A minibinder for a glutamyl-tRNA reductase dimerisation domain-containing protein

The surface this binder covers is made of two helices and the loops beside them, with a strip of hydrophobic side chains bordered by acidic residues and an arginine toward each end. It belongs to a tetrapyrrole biosynthesis glutamyl-tRNA reductase dimerisation domain-containing protein from unclassified Chloroflexota.

The target sequence, possibly a single domain of that protein, is: MLSEAIEEIHRGYQMAEDRRQAELRRRAGVRQLDSFLLQVENLIEGRHAAIPESLMDEIMRFVRPVSRKLHRVLSRNVTRDPVRVLDVLFDAQELLRARQPRLAA

The starting binder, 90 residues long, is: LRRELRRLRREFRRAARALIRKAERRYRRLERERDDDDEEARRRREDALFEARRAALDYHRARAALRGDDEEAVELLREYIEELKRELRR

The predicted pose of the binder on its target:
Amino acid sequence: MLSEAIEEIHRGYQMAEDRRQAELRRRAGVRQLDSFLLQVENLIEGRHAAIPESLMDEIMRFVRPVSRKLHRVLSRNVTRDPVRVLDVLFDAQELLRARQPRLAA
Amino acid sequence: LRRELRRLRREFRRAARALIRKAERRYRRLERERDDDDEEARRRREDALFEARRAALDYHRARAALRGDDEEAVELLREYIEELKRELRR
Repeated sequence: MLSEAIEEIHRGYQMAEDRRQAELRRRAGVRQLDSFLLQVENLIEGRHAAIPESLMDEIMRFVRPVSRKLHRVLSRNVTRDPVRVLDVLFDAQELLRARQPRLAA
Repeated sequence: LRRELRRLRREFRRAARALIRKAERRYRRLERERDDDDEEARRRREDALFEARRAALDYHRARAALRGDDEEAVELLREYIEELKRELRR
């Protein structure tokens, strides 16, 4: 009885801490994503034909843990078209804004 | 209010995608009629490509800015949808 109550309290604390850490990672991911969005937007406004390979690699490394599907879309973008990357980044943003990322599961 | 926002967001997406497709059709038409010896034609193709890419960028910026879920967001969405429809009619 008492030991079960103590375990319940400990489990509640761990769940709350897990939620806090997941939220912090989500917010950091959103900030990184905003930085990528700004860089891609600047390339479009500057009439650049393609995203530089180094930036594309950074974006792909960021997107891979967010969604394997979106990462595959990026890897098929051989021309590195800024608009296709922009579409992927906004889709990734929607995933990151969704409540309860699977980090707590 | 949430049903109205979902309806308006669908309408907004539909109108914005129509405008993007219109710009893309113009670019593809100019690309088919390519004449590399005509500098004005080249400039027109490049401008059409930029305009199509700009339309896509504008849609995403507006989508991000219009994420609110209050009555102000509803009014802003309605105004943007009307603006998009006016552009489609041009």

Every verdict on binding here is computed from a predicted structure, and nothing is measured.

The binder lays its second helix along the strip. Its A56 rests on target V83, its L57 sits among target E41, I44, E45 and L86, and its H60 lies against target L86 and F90 while hydrogen bonding to D87. Salt bridges surround this center, joining binder D47 to target R47, binder R53 to target D81, and binder R61 to target E41 and E45. Substitutions always refer to the binder. Each mutant is made from, and compared with, the current lead, meaning the best design so far.

The first mutant, H60R, ranks worse than the starting design. Histidine offers a compact ring that both covers target L86 and F90 and bonds to D87. Arginine could in principle pair with that aspartate, but its long, flexible chain may fit the site less well. The mutant cannot be placed reliably on the target, so its contacts are unknown.

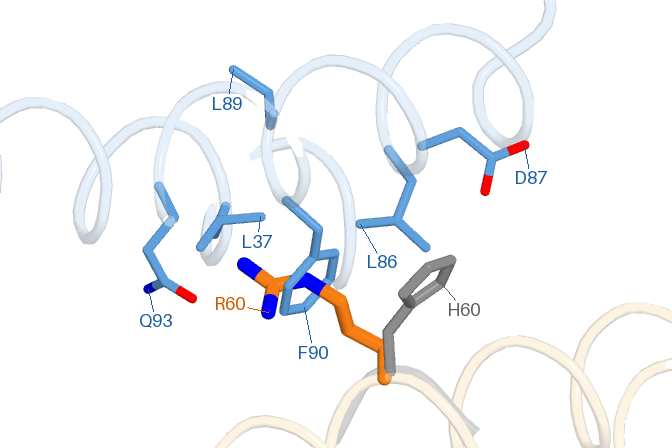
H60R overlaid on the earlier design's pose, with the old side chain in gray, the new one in orange, and target residues including L86, D87 and F90 in blue. These views use one predicted model apiece and draw its polar contacts as dashes; the description keeps to bonds found in a majority of the models.

With H60F and R67Y together, predicted affinity falls. Phenylalanine keeps a ring at position 60 but cannot hydrogen bond to target D87. Tyrosine replaces a loop arginine that bonds to target Q93 and lies against the like-charged R97. No dependable binding geometry emerges, and either substitution could be responsible.

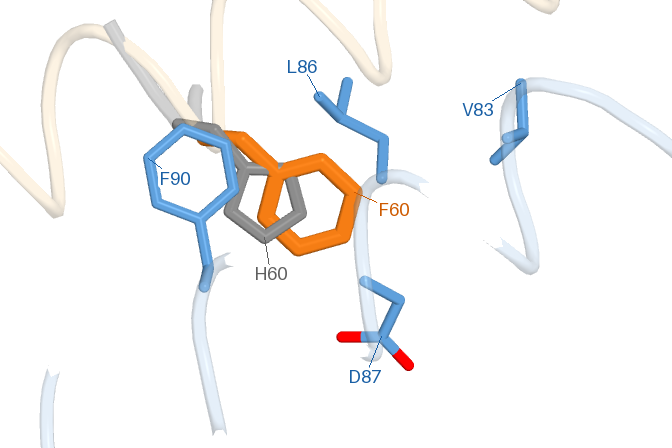
H60F beside target V83, L86, D87 and F90.

H60I lowers predicted affinity. Isoleucine is hydrophobic, like target L86 and F90, but it is branched where histidine is flat and has nothing to offer D87. The docking is uncertain, so we can only infer that hydrophobicity alone is not enough here.

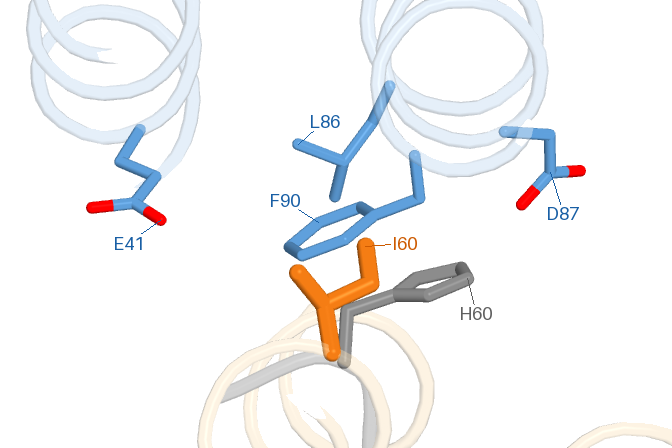
H60I overlaid on the earlier pose, near target E41, L86, D87 and F90.

Next comes R63L, which ranks worse. The original arginine, on the second helix, only grazes target F90, D91 and E94, and the mutant has no trustworthy placement. Such faint contacts do not explain the loss, although a positive charge near two acidic residues may be useful.

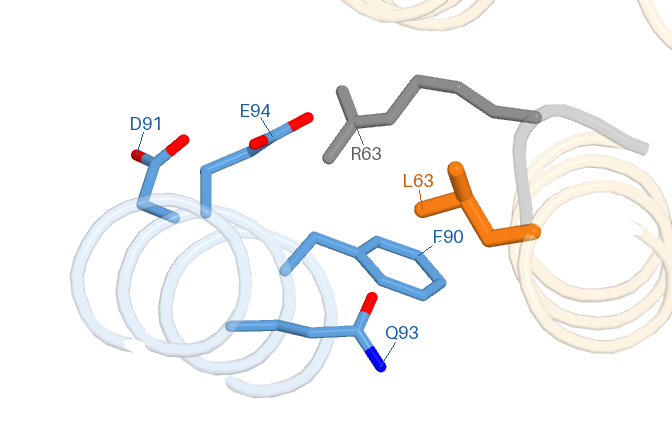
R63L with target F90, D91, Q93 and E94.

Combining F50Y and A64E raises predicted affinity. Tyrosine at position 50 lies against target E45 and R47, just as phenylalanine does. The more visible change is at position 64, where alanine hardly reaches target F90 but glutamate leans on that ring and forms a salt bridge with R97. Binder R67 meanwhile loses its hydrogen bond to target Q93. The new charge pair is a plausible source of the gain, but neither substitution is tested alone. Both pass into the current lead.

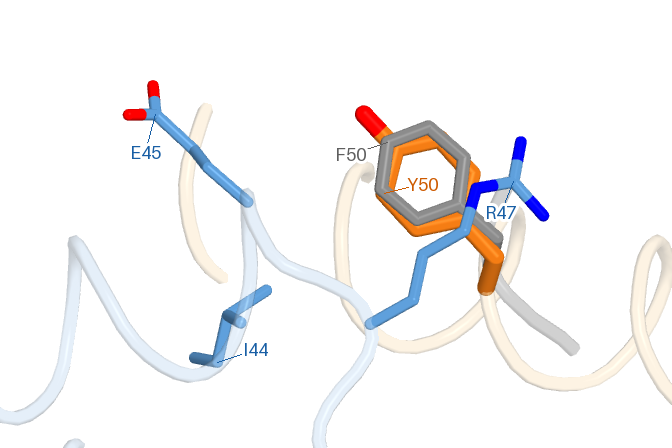
F50Y next to target I44, E45 and R47.

The R53N mutant ranks better and becomes the current lead. Arginine here hydrogen bonds to the backbone of target H48 and A49, pairs with D81, and touches P82 and V83. The much shorter asparagine simply nestles against target I44 and P82. Elsewhere, binder R17 gains a salt bridge to target D87, binder L49 meets target A49, and binder E24 comes close to the like-charged target D81, while binder L57 and R61 both let go of target E45. The smaller residue seems to let the binder settle differently, a reminder that a side chain rich in polar contacts can still be worth replacing.

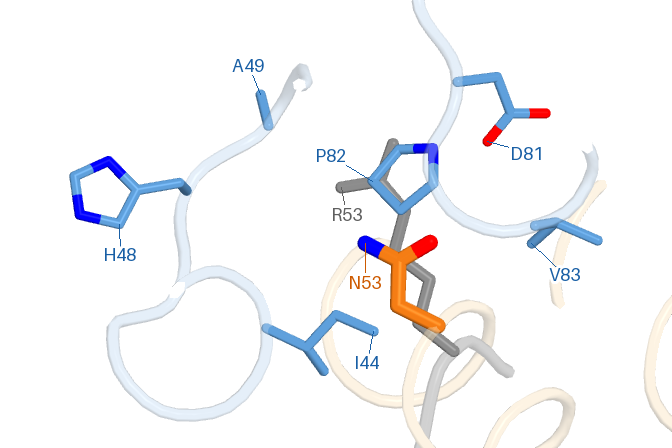
R53N among target I44, H48, A49, D81, P82 and V83.

On the first helix, E24W makes predicted affinity fall. The glutamate sits near target D81, which should repel it, but it also forms a salt bridge with target R84. Tryptophan removes both interactions and lies over target D81 and V83, and binder R61 regains target E45. Apparently these do not make up for the lost bridge or the added bulk.

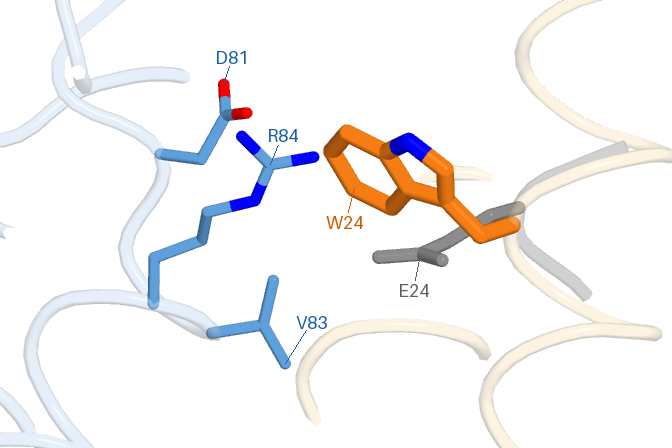
E24W beside target D81, V83 and R84.

The pair E24Q and L57N ranks far worse. Glutamine removes the charge that pairs with target R84, and asparagine puts a polar amide where leucine contacts target E41 and L86. Burying an amide without partners is costly, which makes position 57 a natural suspect, but the complex is too uncertain to inspect and the two effects cannot be separated.

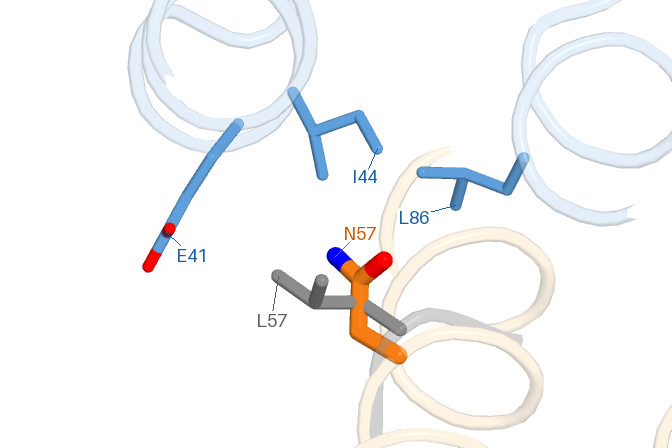
L57N overlaid on the earlier pose, with target E41, I44 and L86.

H60Y brings predicted affinity down. Tyrosine preserves the contacts with target L86 and F90 and the hydrogen bond to D87, and binder R61 and R67 pick up contacts with target E45 and R97, respectively. Binder L57, however, comes off target L86. The longer ring may satisfy its own partners while disturbing the fit of its neighbor one turn away.

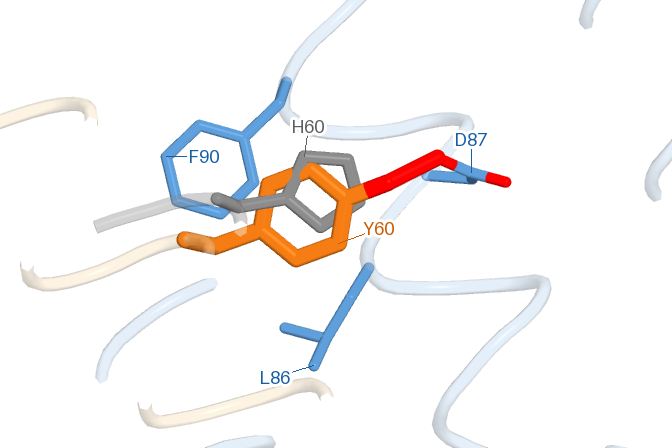
H60Y against target L86, D87 and F90.

With L57M, predicted affinity falls sharply. Leucine touches target E41 and L86, whereas methionine lies along E41, I44 and E45 and misses L86. Binder H60 loses target L86 too, and the return of the bridge from binder R61 to target E45 does not compensate. Even a conservative swap can be costly, here probably because leucine's branched tip suits the space beside target L86.

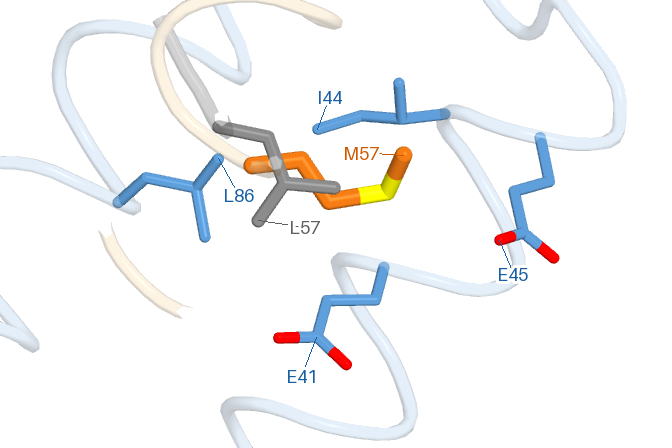
L57M among target E41, I44, E45 and L86.

The mutant carrying D47Y and Y50Q ranks far below the current lead. Both original residues hold target R47, binder D47 through a salt bridge and binder Y50 through its ring, which at this stage also touches target I44. Removing the charge and that ring together may release this end of the interface, though there is no reliable model of the complex to confirm it.

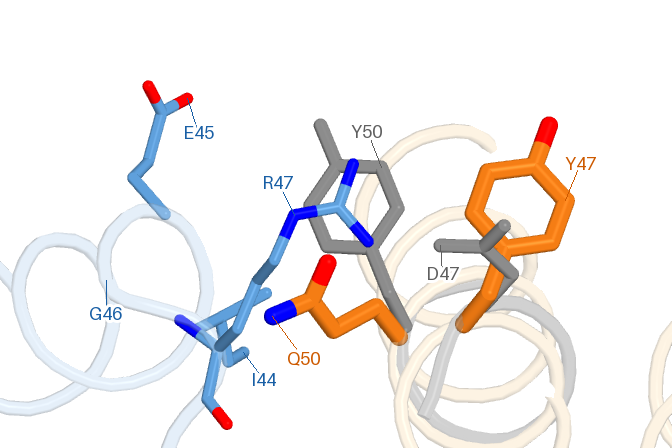
D47Y and Y50Q overlaid on the earlier pose, near target I44, E45, G46 and R47.

Y50F with N53T produces a large fall in predicted affinity. The first restores the starting phenylalanine, removing only a hydroxyl. The second replaces the asparagine against target I44 and P82 with threonine, which branches close to the backbone and can sit awkwardly in a helix. The binder's position is left in doubt, as is each substitution's share of the loss.

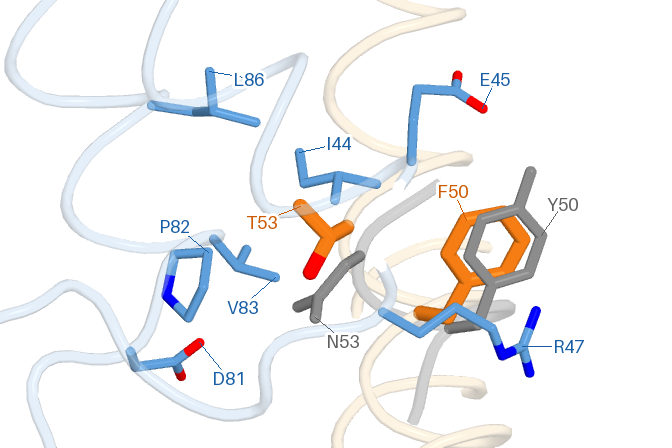
Y50F and N53T with target residues including I44, R47, P82 and V83.

When N53D is paired with R61K, the design ranks far worse. Aspartate has nearly the shape of asparagine but would bring a negative charge near target D81. Lysine keeps the positive charge at position 61, yet is shorter than the arginine that pairs with target E41. Either could hurt, and no convincing arrangement of the two proteins is available to decide.

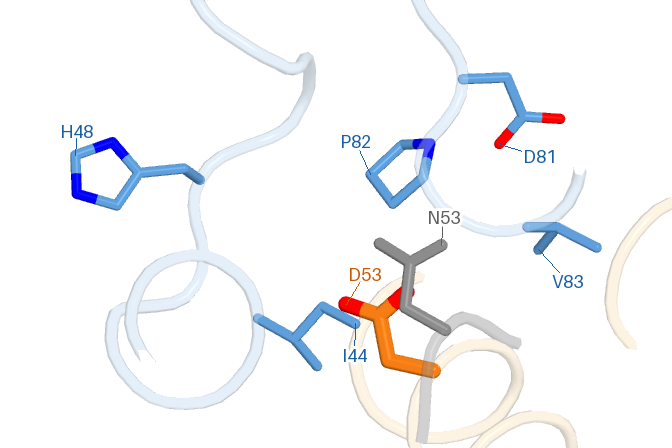
N53D overlaid on the earlier pose, near target I44, H48, D81, P82 and V83.

A52R lifts predicted affinity and is carried forward. Alanine scarcely reaches target V83, while arginine lays its chain against that valine and forms a salt bridge with target D81. Binder E24 is no longer close to that aspartate, and binder N53 loses its contact with target P82. Target D81 thus recovers the kind of partner it lost with R53N, from a position that may have more room for a long side chain.

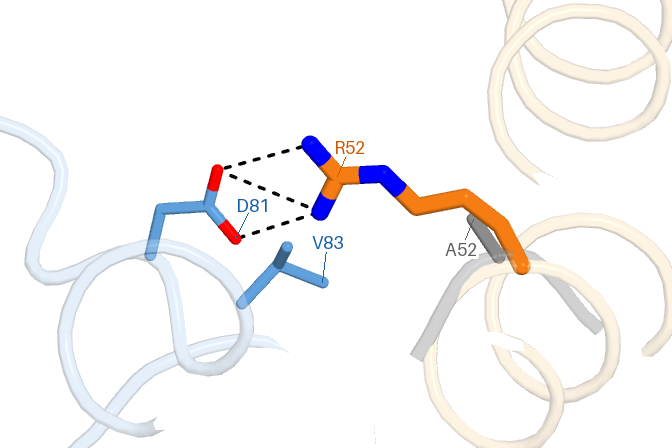
A52R beside target D81 and V83.

At the same position, R52V ranks worse. Valine only brushes target V83 and cannot pair with D81, although binder N53 returns to target P82. Alanine and valine both trail arginine, which suggests that this position benefits from reach and positive charge.

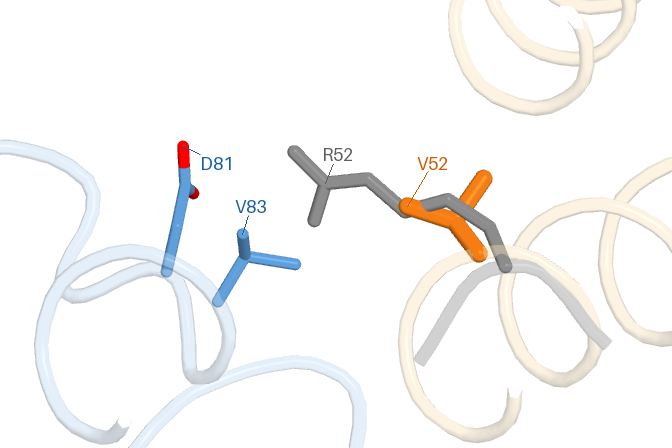
R52V beside target D81 and V83.

With F12M and R54M, predicted affinity rises, and both join the current lead. Position 12, on the first helix, has no lasting contact with the target as either residue. At position 54, a salt bridge to target E45 gives way to methionine lying across I44 and E45. Binder L57 also regains target E45, while binder Y50 leaves target I44. Better cover for that isoleucine and the carbon chain of the glutamate may outweigh an exposed salt bridge, but an indirect effect of F12M cannot be excluded.

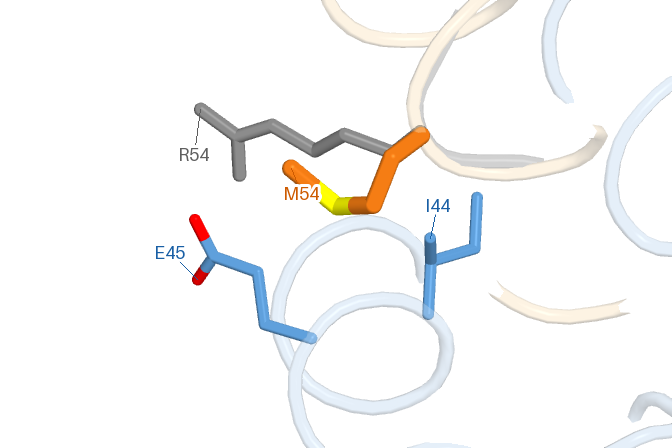
R54M next to target I44 and E45.

The combination of L57R and H60Y ranks worse. Arginine forms a salt bridge with target E45 and still touches E41, but abandons leucine's contacts with I44 and L86. Tyrosine again keeps target L86, F90 and the bond to D87. Since H60Y alone lowers predicted affinity in an earlier lead, this loss cannot be assigned to the arginine alone.

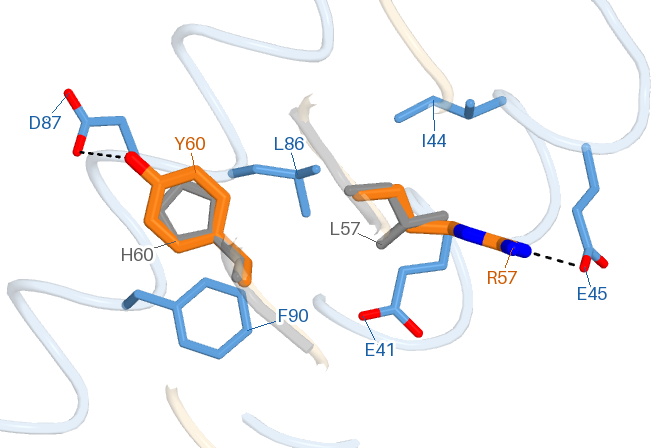
L57R and H60Y with target E41, I44, E45, L86, D87 and F90.

L57F sends predicted affinity steeply down. Phenylalanine retains target E41 and L86 but loses I44 and E45. Binder M54 and R61 also lose target E45, while binder Y50 returns to target I44. Touching target L86 is therefore not sufficient, and the large, rigid ring probably keeps the neighboring residues from seating closely.

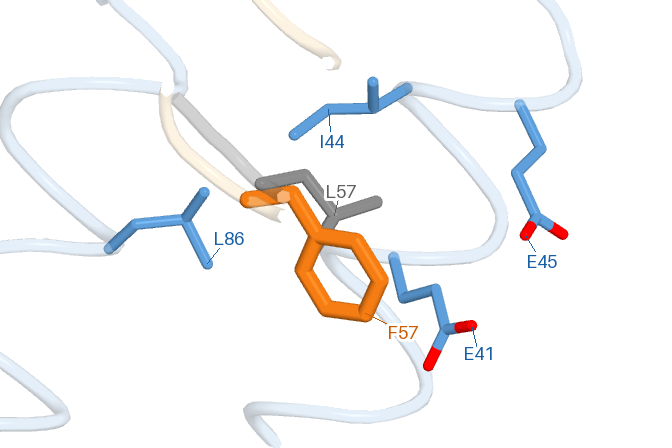
L57F among target E41, I44, E45 and L86.

The best design overall is the lead that carries F12M, F50Y, A52R, R53N, R54M and A64E. It ranks far better than the starting binder, and its interface is predicted with confidence.

Its sequence is: LRRELRRLRREMRRAARALIRKAERRYRRLERERDDDDEEARRRREDALYERNMAALDYHRAREALRGDDEEAVELLREYIEELKRELRR

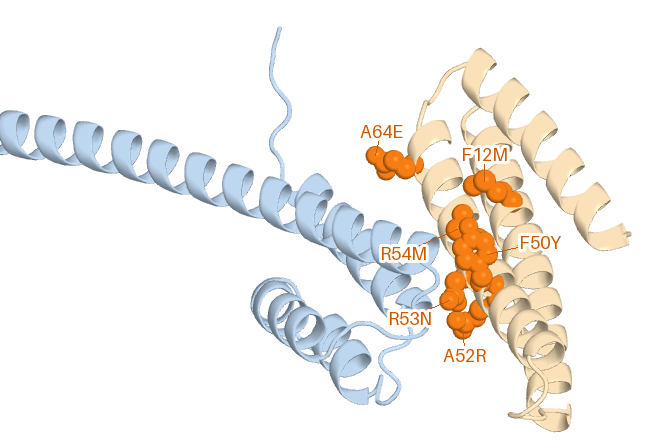
The whole final complex, with the target in pale blue, the binder in pale orange, and side chains that differ from the start as orange spheres.

For this target, the predictions favor a helix with a closely fitted center. Leucine at binder position 57 sits between target I44 and L86, and histidine at 60 covers target L86 and F90 while bonding to D87. Every mutant that changes either ranks worse, even when the replacement is chemically similar. Beside them, the favored design has a small, neutral asparagine at 53 and a methionine at 54 against target I44, with alanine at 56, never varied, on target V83.

Around that center, the predictions favor complementary charges: binder R52 for target D81, binder R61 for target E41 and E45, binder E64 for target R97, and binder D47, with the ring of Y50, for target R47. Of these, only R52 is tested on its own. The predictions disfavor larger rings at 57 or 60, a short side chain at 52, arginine at 53, tryptophan at 24 and leucine at 63. On the weaker evidence of paired substitutions, they also argue against polar residues at 57 and against aspartate or threonine at 53.